Scientist: The target is the flagellar protein FliJ from Verminephrobacter: MSDTLSVALELATRQRDAASKVLQALLAAQRAARARLGQLQDYARDTESRWGMQAGARLPPEVLYHHDRFIERLDEAARIQAGLLSAQSEHVASARGALRAAQLRLASLRQLMQRRSDAMAQQQRRRDQQQTDEWSALRYRDARRGFQEQEH

The starting minibinder is: MRETVERLLREASPETREGVRRFAWVLLPHLAKAGPDWLPTKAEIAGEFLRGLRRHVEREVAARQ

Predicted complex (target, then binder):
Amino acid sequence: MSDTLSVALELATRQRDAASKVLQALLAAQRAARARLGQLQDYARDTESRWGMQAGARLPPEVLYHHDRFIERLDEAARIQAGLLSAQSEHVASARGALRAAQLRLASLRQLMQRRSDAMAQQQRRRDQQQTDEWSALRYRDARRGFQEQEH
Amino acid sequence: MRETVERLLREASPETREGVRRFAWVLLPHLAKAGPDWLPTKAEIAGEFLRGLRRHVEREVAARQ
Repeated sequence: MSDTLSVALELATRQRDAASKVLQALLAAQRAARARLGQLQDYARDTESRWGMQAGARLPPEVLYHHDRFIERLDEAARIQAGLLSAQSEHVASARGALRAAQLRLASLRQLMQRRSDAMAQQQRRRDQQQTDEWSALRYRDARRGFQEQEH
Repeated sequence: MRETVERLLREASPETREGVRRFAWVLLPHLAKAGPDWLPTKAEIAGEFLRGLRRHVEREVAARQ
């Protein structure tokens, strides 16, 4: 009986720990993806700002073409990264749900274990009180018997 | 390698030199960074850009010979 509950508790603990590890890995991946998106956005913003600060120069068409291509490539990379980050939000939400479910299962088993522990402690107190009462009764009987034998 | 670039820029038109200067100013803070968060995509995009610009300078200089 207690071996069965202990095995269930151990399994639930491992399942909670596994769900927690999955969630932490997904959160780490999400942080990395946000950092990558930020790098691309900073790159594009700094490029536009620094290019604009140098207004007034006459530039060859091929130079202007390469600038436009550069910005286009950065914007495309940022769009791809933003899409990946959006998909990760769904994976994180699913992993949070799995962890919550595992936590609830573990809490339920812990409560059951505590209830059985309390019941066993109560049973032990009853046995101890009964034994004490028996000893008290025996001492009283023996004392009375000793007085009677001495009186004769 | 720096001497080759400096020679090409001396022989390029003023307009081309200004374009190269502008791109160097734009790219400099990003090309100097290396670290755990450095994104290979930034290097790839910058590389395409720099190669295109170099080809333009080389063609311009060759046409003036």

How does it sit on the target?

Colleague: Its second and third helices lie against a mostly helical stretch of FliJ. Binder F23, V26, L27, I45 and F49 meet a patch that includes target Y43, W51 and F70. Around them, binder E15, E48 and R59 form salt bridges with target R58, R73 and E62, respectively. All structures and outcomes here are computed predictions, not measurements. Each trial is compared with the parent sequence, the best design so far, and its mutations carry forward only if it ranks higher.

Scientist: What does R22Q/H30M do to the binder?

Colleague: R22 rests against target W51, Q54 and L59 and hydrogen-bonds to the Q54 backbone, while H30 touches target Y43 and hydrogen-bonds to D46. Predicted affinity falls. The variant has no reliable pose, but losing either hydrogen bond could be responsible.

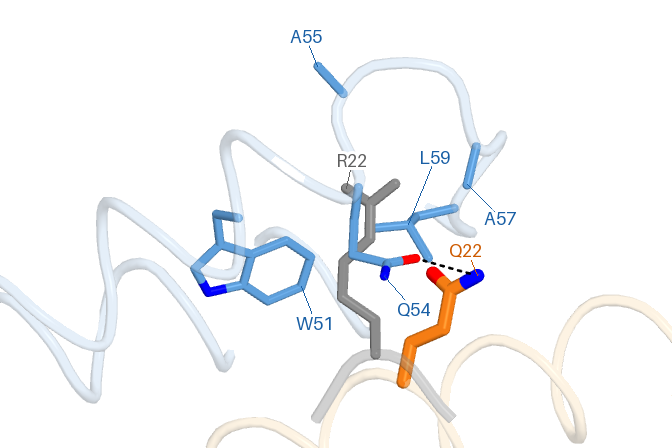
R22Q near target W51, Q54 and L59, with the old side chain gray, the new one orange and target residues blue. These views use one predicted model apiece and draw its polar contacts as dashes; the text counts only contacts that most of the models share.

Scientist: And R22I/H56V?

Colleague: This replaces the same arginine along with H56, which hydrogen-bonds to target E62. The pair is predicted to bind worse. Its placement is uncertain, though isoleucine plausibly lacks the reach and polar tip that arginine uses.

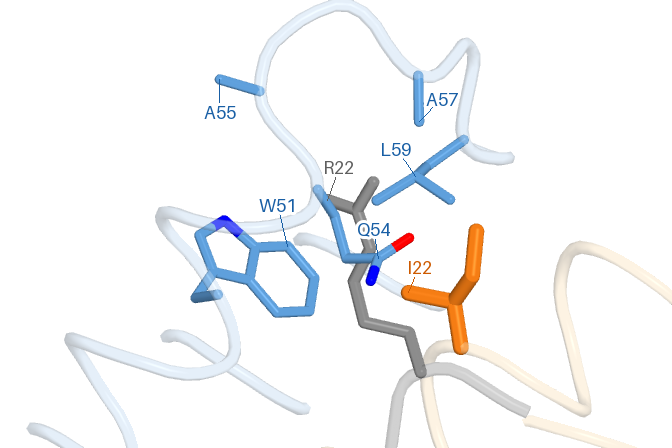
R22I beside target W51, Q54 and L59.

Scientist: What about R22I/H56D?

Colleague: The same contacts, around target Q54 and E62, are at stake. This variant also ranks lower, with no dependable pose. Aspartate might repel E62, but the shared R22I could account for both results.

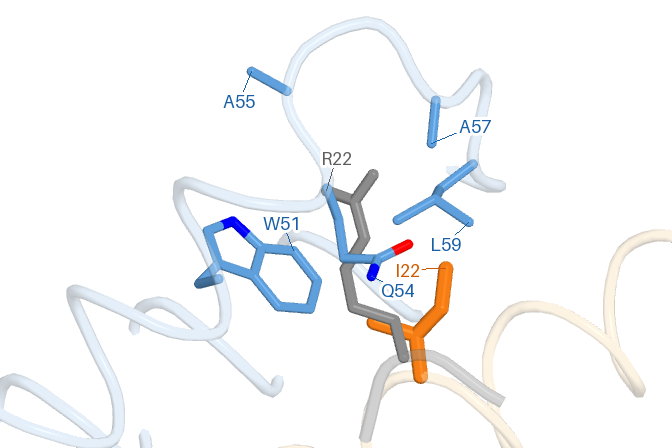
R22I with target W51, Q54, A55 and L59.

Scientist: How does L27F/T41W fare?

Colleague: L27 sits against target Y43 and F70, while T41 only grazes target L40 and A77. The mutations are predicted to diminish binding. The new contacts are unclear, but the larger rings may crowd the interface.

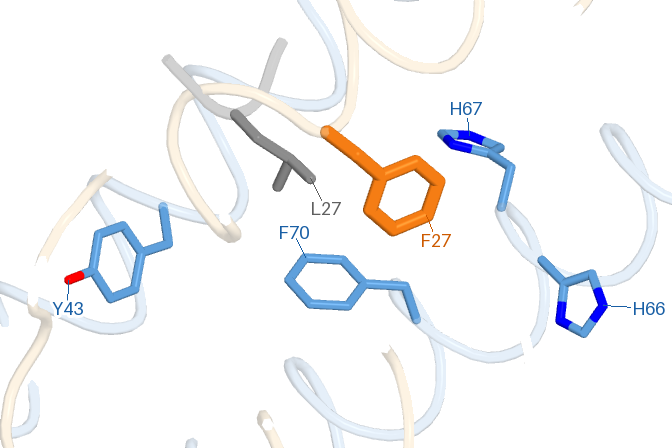
L27F among target Y43, H67 and F70.

Scientist: And D37Y/L53Y?

Colleague: The backbone of D37, in a binder loop, hydrogen-bonds to target Q39, and L53 lightly brushes target V63 and H66. The variant is expected to be a weaker binder. Without a trustworthy pose, the contacts cannot say why.

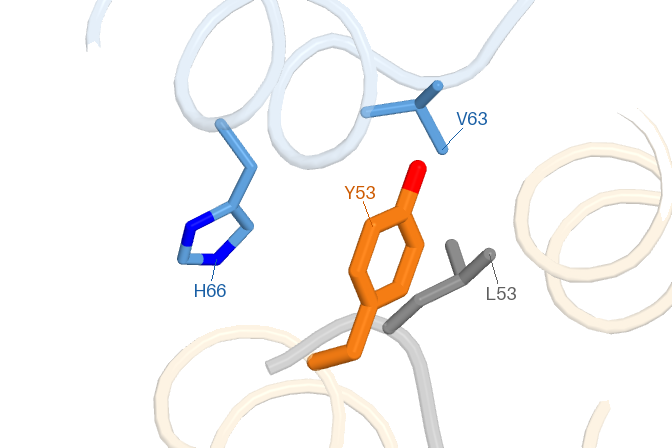
L53Y next to target V63 and H66.

Scientist: What happens with V26L/F49L?

Colleague: V26 nestles against target T47, R50 and W51, and F49 against target H66 and F70. Predicted affinity falls. The geometry is unresolved, but both positions stay hydrophobic, suggesting that shape matters for at least one.

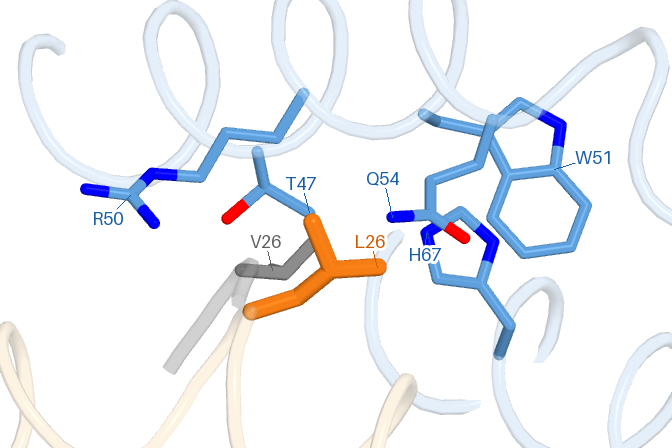
V26L beside target T47, R50 and W51.

Scientist: And E15Q/I45V?

Colleague: E15 pairs with target R58 and touches P60, while I45 contacts target F70, R73 and L74. This ranks lower and cannot be placed reliably. Glutamine removes a charge and valine trims a carbon, and either could be costly.

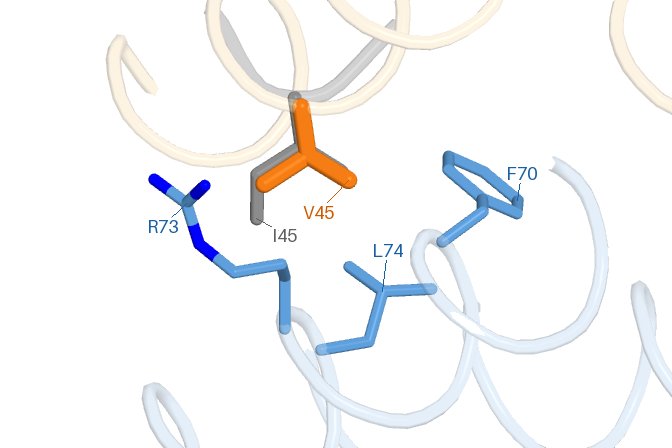
I45V facing target F70, R73 and L74.

Scientist: What about W25N/E44W?

Colleague: W25 lies along target R50 and Q54, its backbone hydrogen-bonding to R50, whereas E44 hardly reaches target R73. The design is predicted to bind worse. Its pose is too uncertain to supply an explanation.

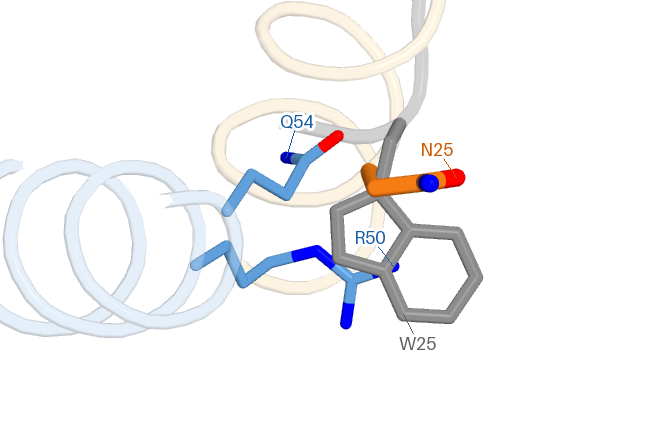
W25N near target R50 and Q54, with the variant overlaid on the parent sequence's pose.

Scientist: And R21Q/L27Y?

Colleague: R21 hydrogen-bonds to target Q54, and L27 contacts target Y43 and F70. Predicted affinity falls here too. No clear pose emerges, though together with L27F this hints that binder position 27 has little room for a ring.

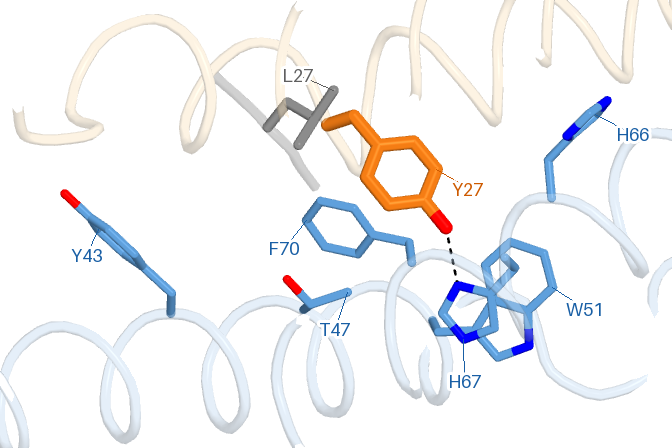
L27Y among target Y43, W51, H67 and F70.

Scientist: How does L27T/K42M fare?

Colleague: Both original residues lean on target Y43, with L27 also reaching F70. The pair is predicted to boost binding and becomes the parent sequence. T27 only skims those rings, while M42 keeps the Y43 contact. Elsewhere, binder R22 gains a hydrogen bond to the target W51 backbone and binder F49 reaches target H67, although binder F23 and W25 lose some packing. Uncharged methionine may suit the tyrosine better, or the smaller threonine may let the helices settle. The trial does not separate the two.

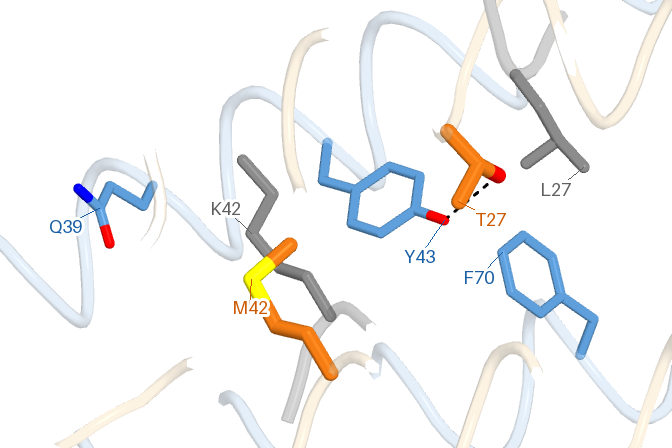
L27T/K42M with target Q39, Y43 and F70.

Scientist: What does V26W/G52L do?

Colleague: V26 occupies the spot by target T47 and R50, and G52 scarcely meets target H66. Predicted affinity falls sharply. There is no reliable pose, but so much added bulk could hold the helices away from the target.

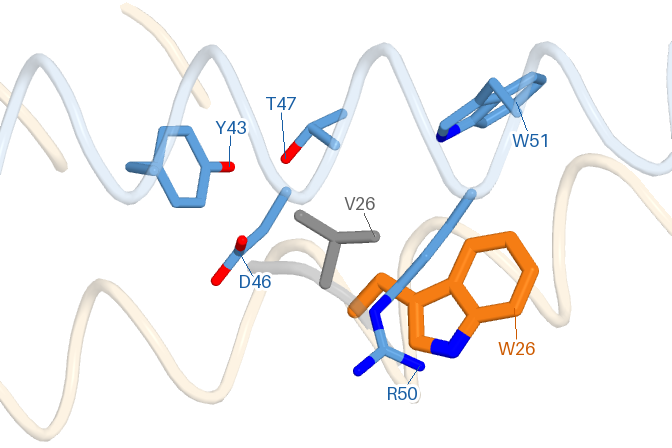
V26W among target Y43, T47, R50 and W51.

Scientist: And E15W/T16K?

Colleague: In this parent sequence, E15 touches target P60 and T16 touches target V63. The variant is expected to be a weaker binder. Its contacts are uncertain, leaving the cause open.

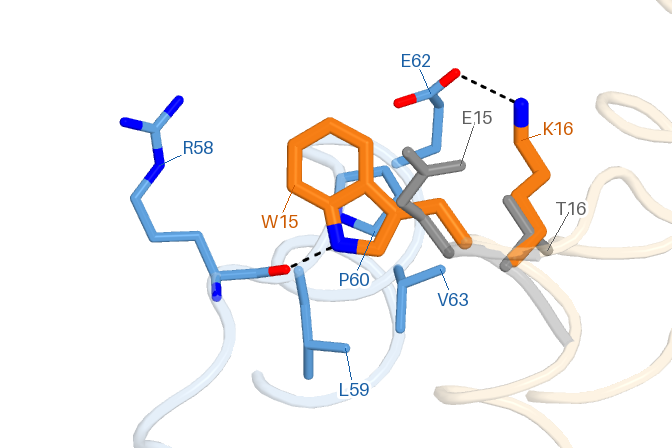
E15W/T16K near target R58, P60 and V63.

Scientist: What about T27F/E48Y?

Colleague: T27 lightly contacts target Y43 and F70, and E48 forms a salt bridge with target R73. This ranks far lower, without a dependable pose. A ring at binder position 27 again accompanies a loss, perhaps through crowding, though the tyrosine may contribute.

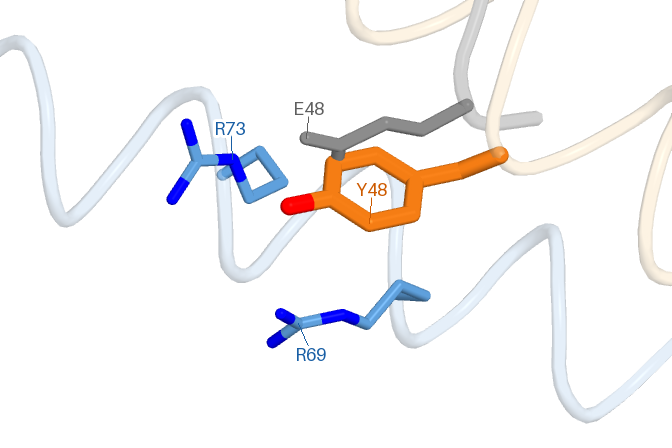
E48Y beside target R69 and R73.

Scientist: And W25D/E48S?

Colleague: W25 packs against target R50 and hydrogen-bonds to it through its backbone, while E48 pairs with target R73. Predicted affinity rises greatly, and both mutations join the parent sequence. D25 now makes a salt bridge with R50, and S48 touches and hydrogen-bonds to R73. Binder R22 also settles against R50, despite their like charges. The new charge pair is a plausible reason, consistent with neutral asparagine appearing in a lower-ranked variant, but neither mutation is tested alone.

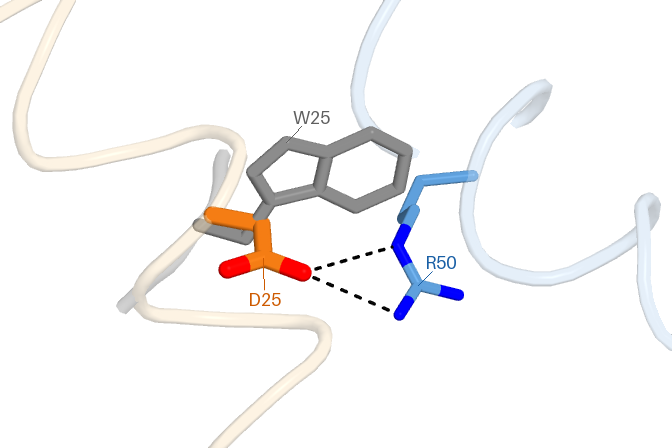
W25D next to target R50.

Scientist: What happens with V26I/F49R?

Colleague: V26 now contacts target Y43, D46, T47 and R50, and F49 sits among target W51, H66, H67 and F70. The variant is predicted to bind far worse. I26 trades Y43 and D46 for W51. R49 hydrogen-bonds to H66 but loses W51 and H67 and approaches the positively charged target R69. Lost aromatic packing and charge repulsion probably hurt, and the larger isoleucine may too.

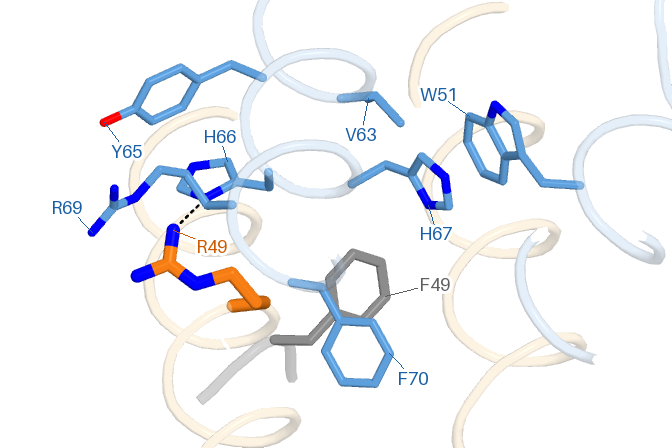
F49R among target W51, H66, H67, R69 and F70.

Scientist: And W38D/G52L?

Colleague: W38 covers target R36 and L40 and hydrogen-bonds to Q39, while G52 just grazes target H66. The pair is predicted to diminish binding severely. No pose is convincing, but aspartate would give up nonpolar cover for L40. G52L is also suspect, having appeared in an earlier large drop.

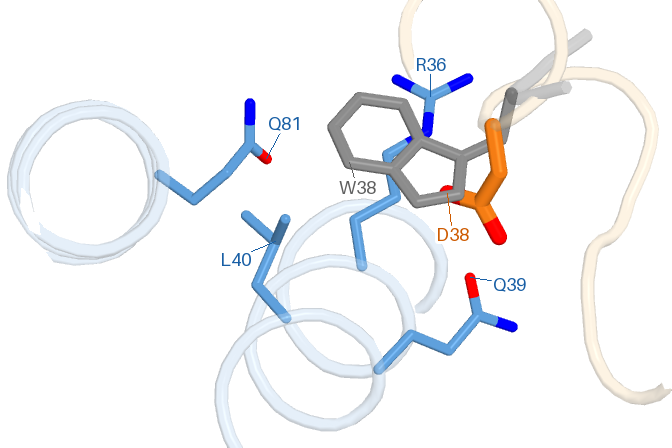
W38D near target R36, Q39 and L40, with the variant overlaid on the parent sequence's pose.

Scientist: How does I45Y/L53V fare?

Colleague: I45 rests on target F70 and L74, and L53 on target V63. Predicted affinity falls steeply. Y45 keeps its neighbors and adds target R73, V53 shifts to target H66, and binder D25 and R22 lose their salt bridge and packing with target R50. The altered sizes may shift the binder enough to disturb its other contact helix.

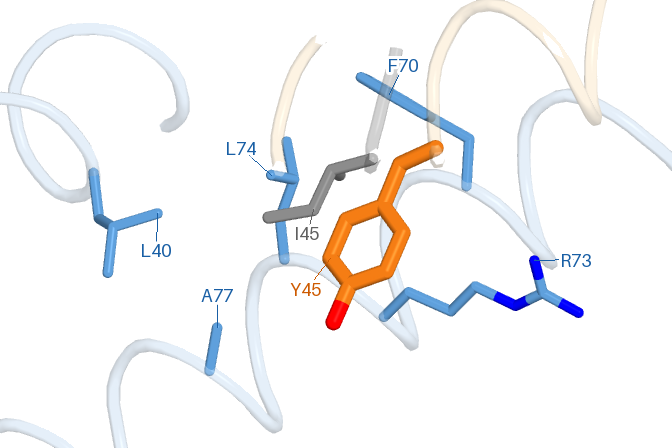
I45Y facing target F70, R73 and L74.

Scientist: What about W38L/H56V?

Colleague: W38 lies on target R36 and L40 and hydrogen-bonds to Q39, while H56 hydrogen-bonds to target E62. This is expected to be a stronger binder and becomes the parent sequence. Both hydrogen bonds go, but L38 packs against R36, Q39 and L40, and V56 against E62. Binder D37 gains a salt bridge with R36, while binder F23 loses contact with target F70. Leucine may preserve nonpolar contact while letting the loop approach. H56V could also help, since its earlier pairing with R22I does not reveal its own effect.

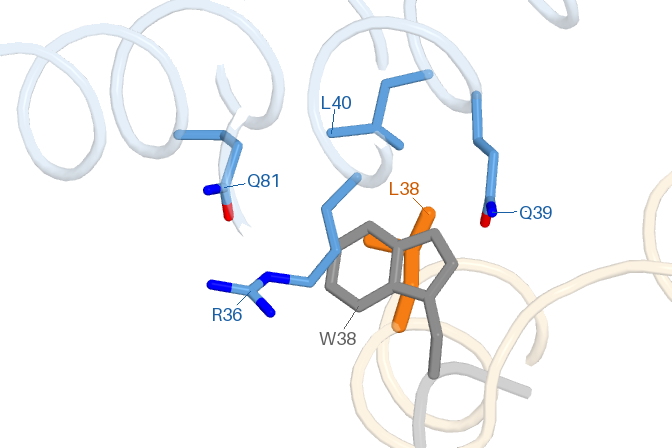
W38L beside target R36, Q39 and L40.

Scientist: And L38D/I45L?

Colleague: L38 touches target R36, Q39 and L40, and I45 touches target F70, R73 and L74. The variant ranks far lower and has no reliable placement. Aspartate at binder position 38 again accompanies a large loss, suggesting a need for nonpolar surface, although the changed branching at 45 could matter too.

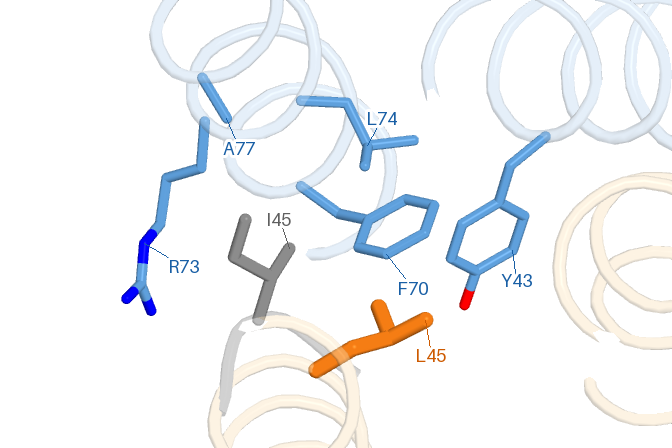
I45L near target F70, R73 and L74, with the variant overlaid on the parent sequence's pose.

Scientist: Which design ranks highest overall?

Colleague: The one carrying W25D/T27 aside, the retained pairs are L27T/K42M, W25D/E48S and W38L/H56V. Together they give a confidently modelled interface and a design predicted to bind far better than the start: MRETVERLLREASPETREGVRRFADVTLPHLAKAGPDLLPTMAEIAGSFLRGLRRVVEREVAARQ

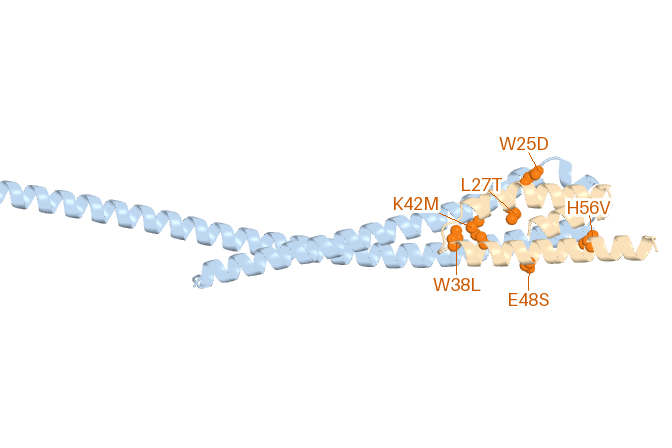
The final complex, with the target pale blue, the binder pale orange and side chains that differ from the start as orange spheres.

Scientist: What does this target want from a binder?

Colleague: The predictions favor a closely fitted nonpolar center. That means an aromatic F49 against target W51, H66, H67 and F70, a branched I45 against target F70 and L74, and a compact V26 by target T47. Target Y43 takes binder M42 and the small T27, which hydrogen-bonds to it in the final model. Binder L38 and L53 extend the packing to target L40 and V63.

Around that center, they favor complementary polar groups. Binder E18 and D25 pair with target R50, binder D37 with target R36, and binder R59 with target E62. Binder S48 and H30 hydrogen-bond to target R73 and D46, respectively, and the long binder R22 lies along target W51.

They disfavor rings at binder position 27, extra bulk at 26 or 52, aspartate at 38, and replacing R22, I45 or F49. Because every trial changes two residues, each of these preferences remains an inference from paired mutations.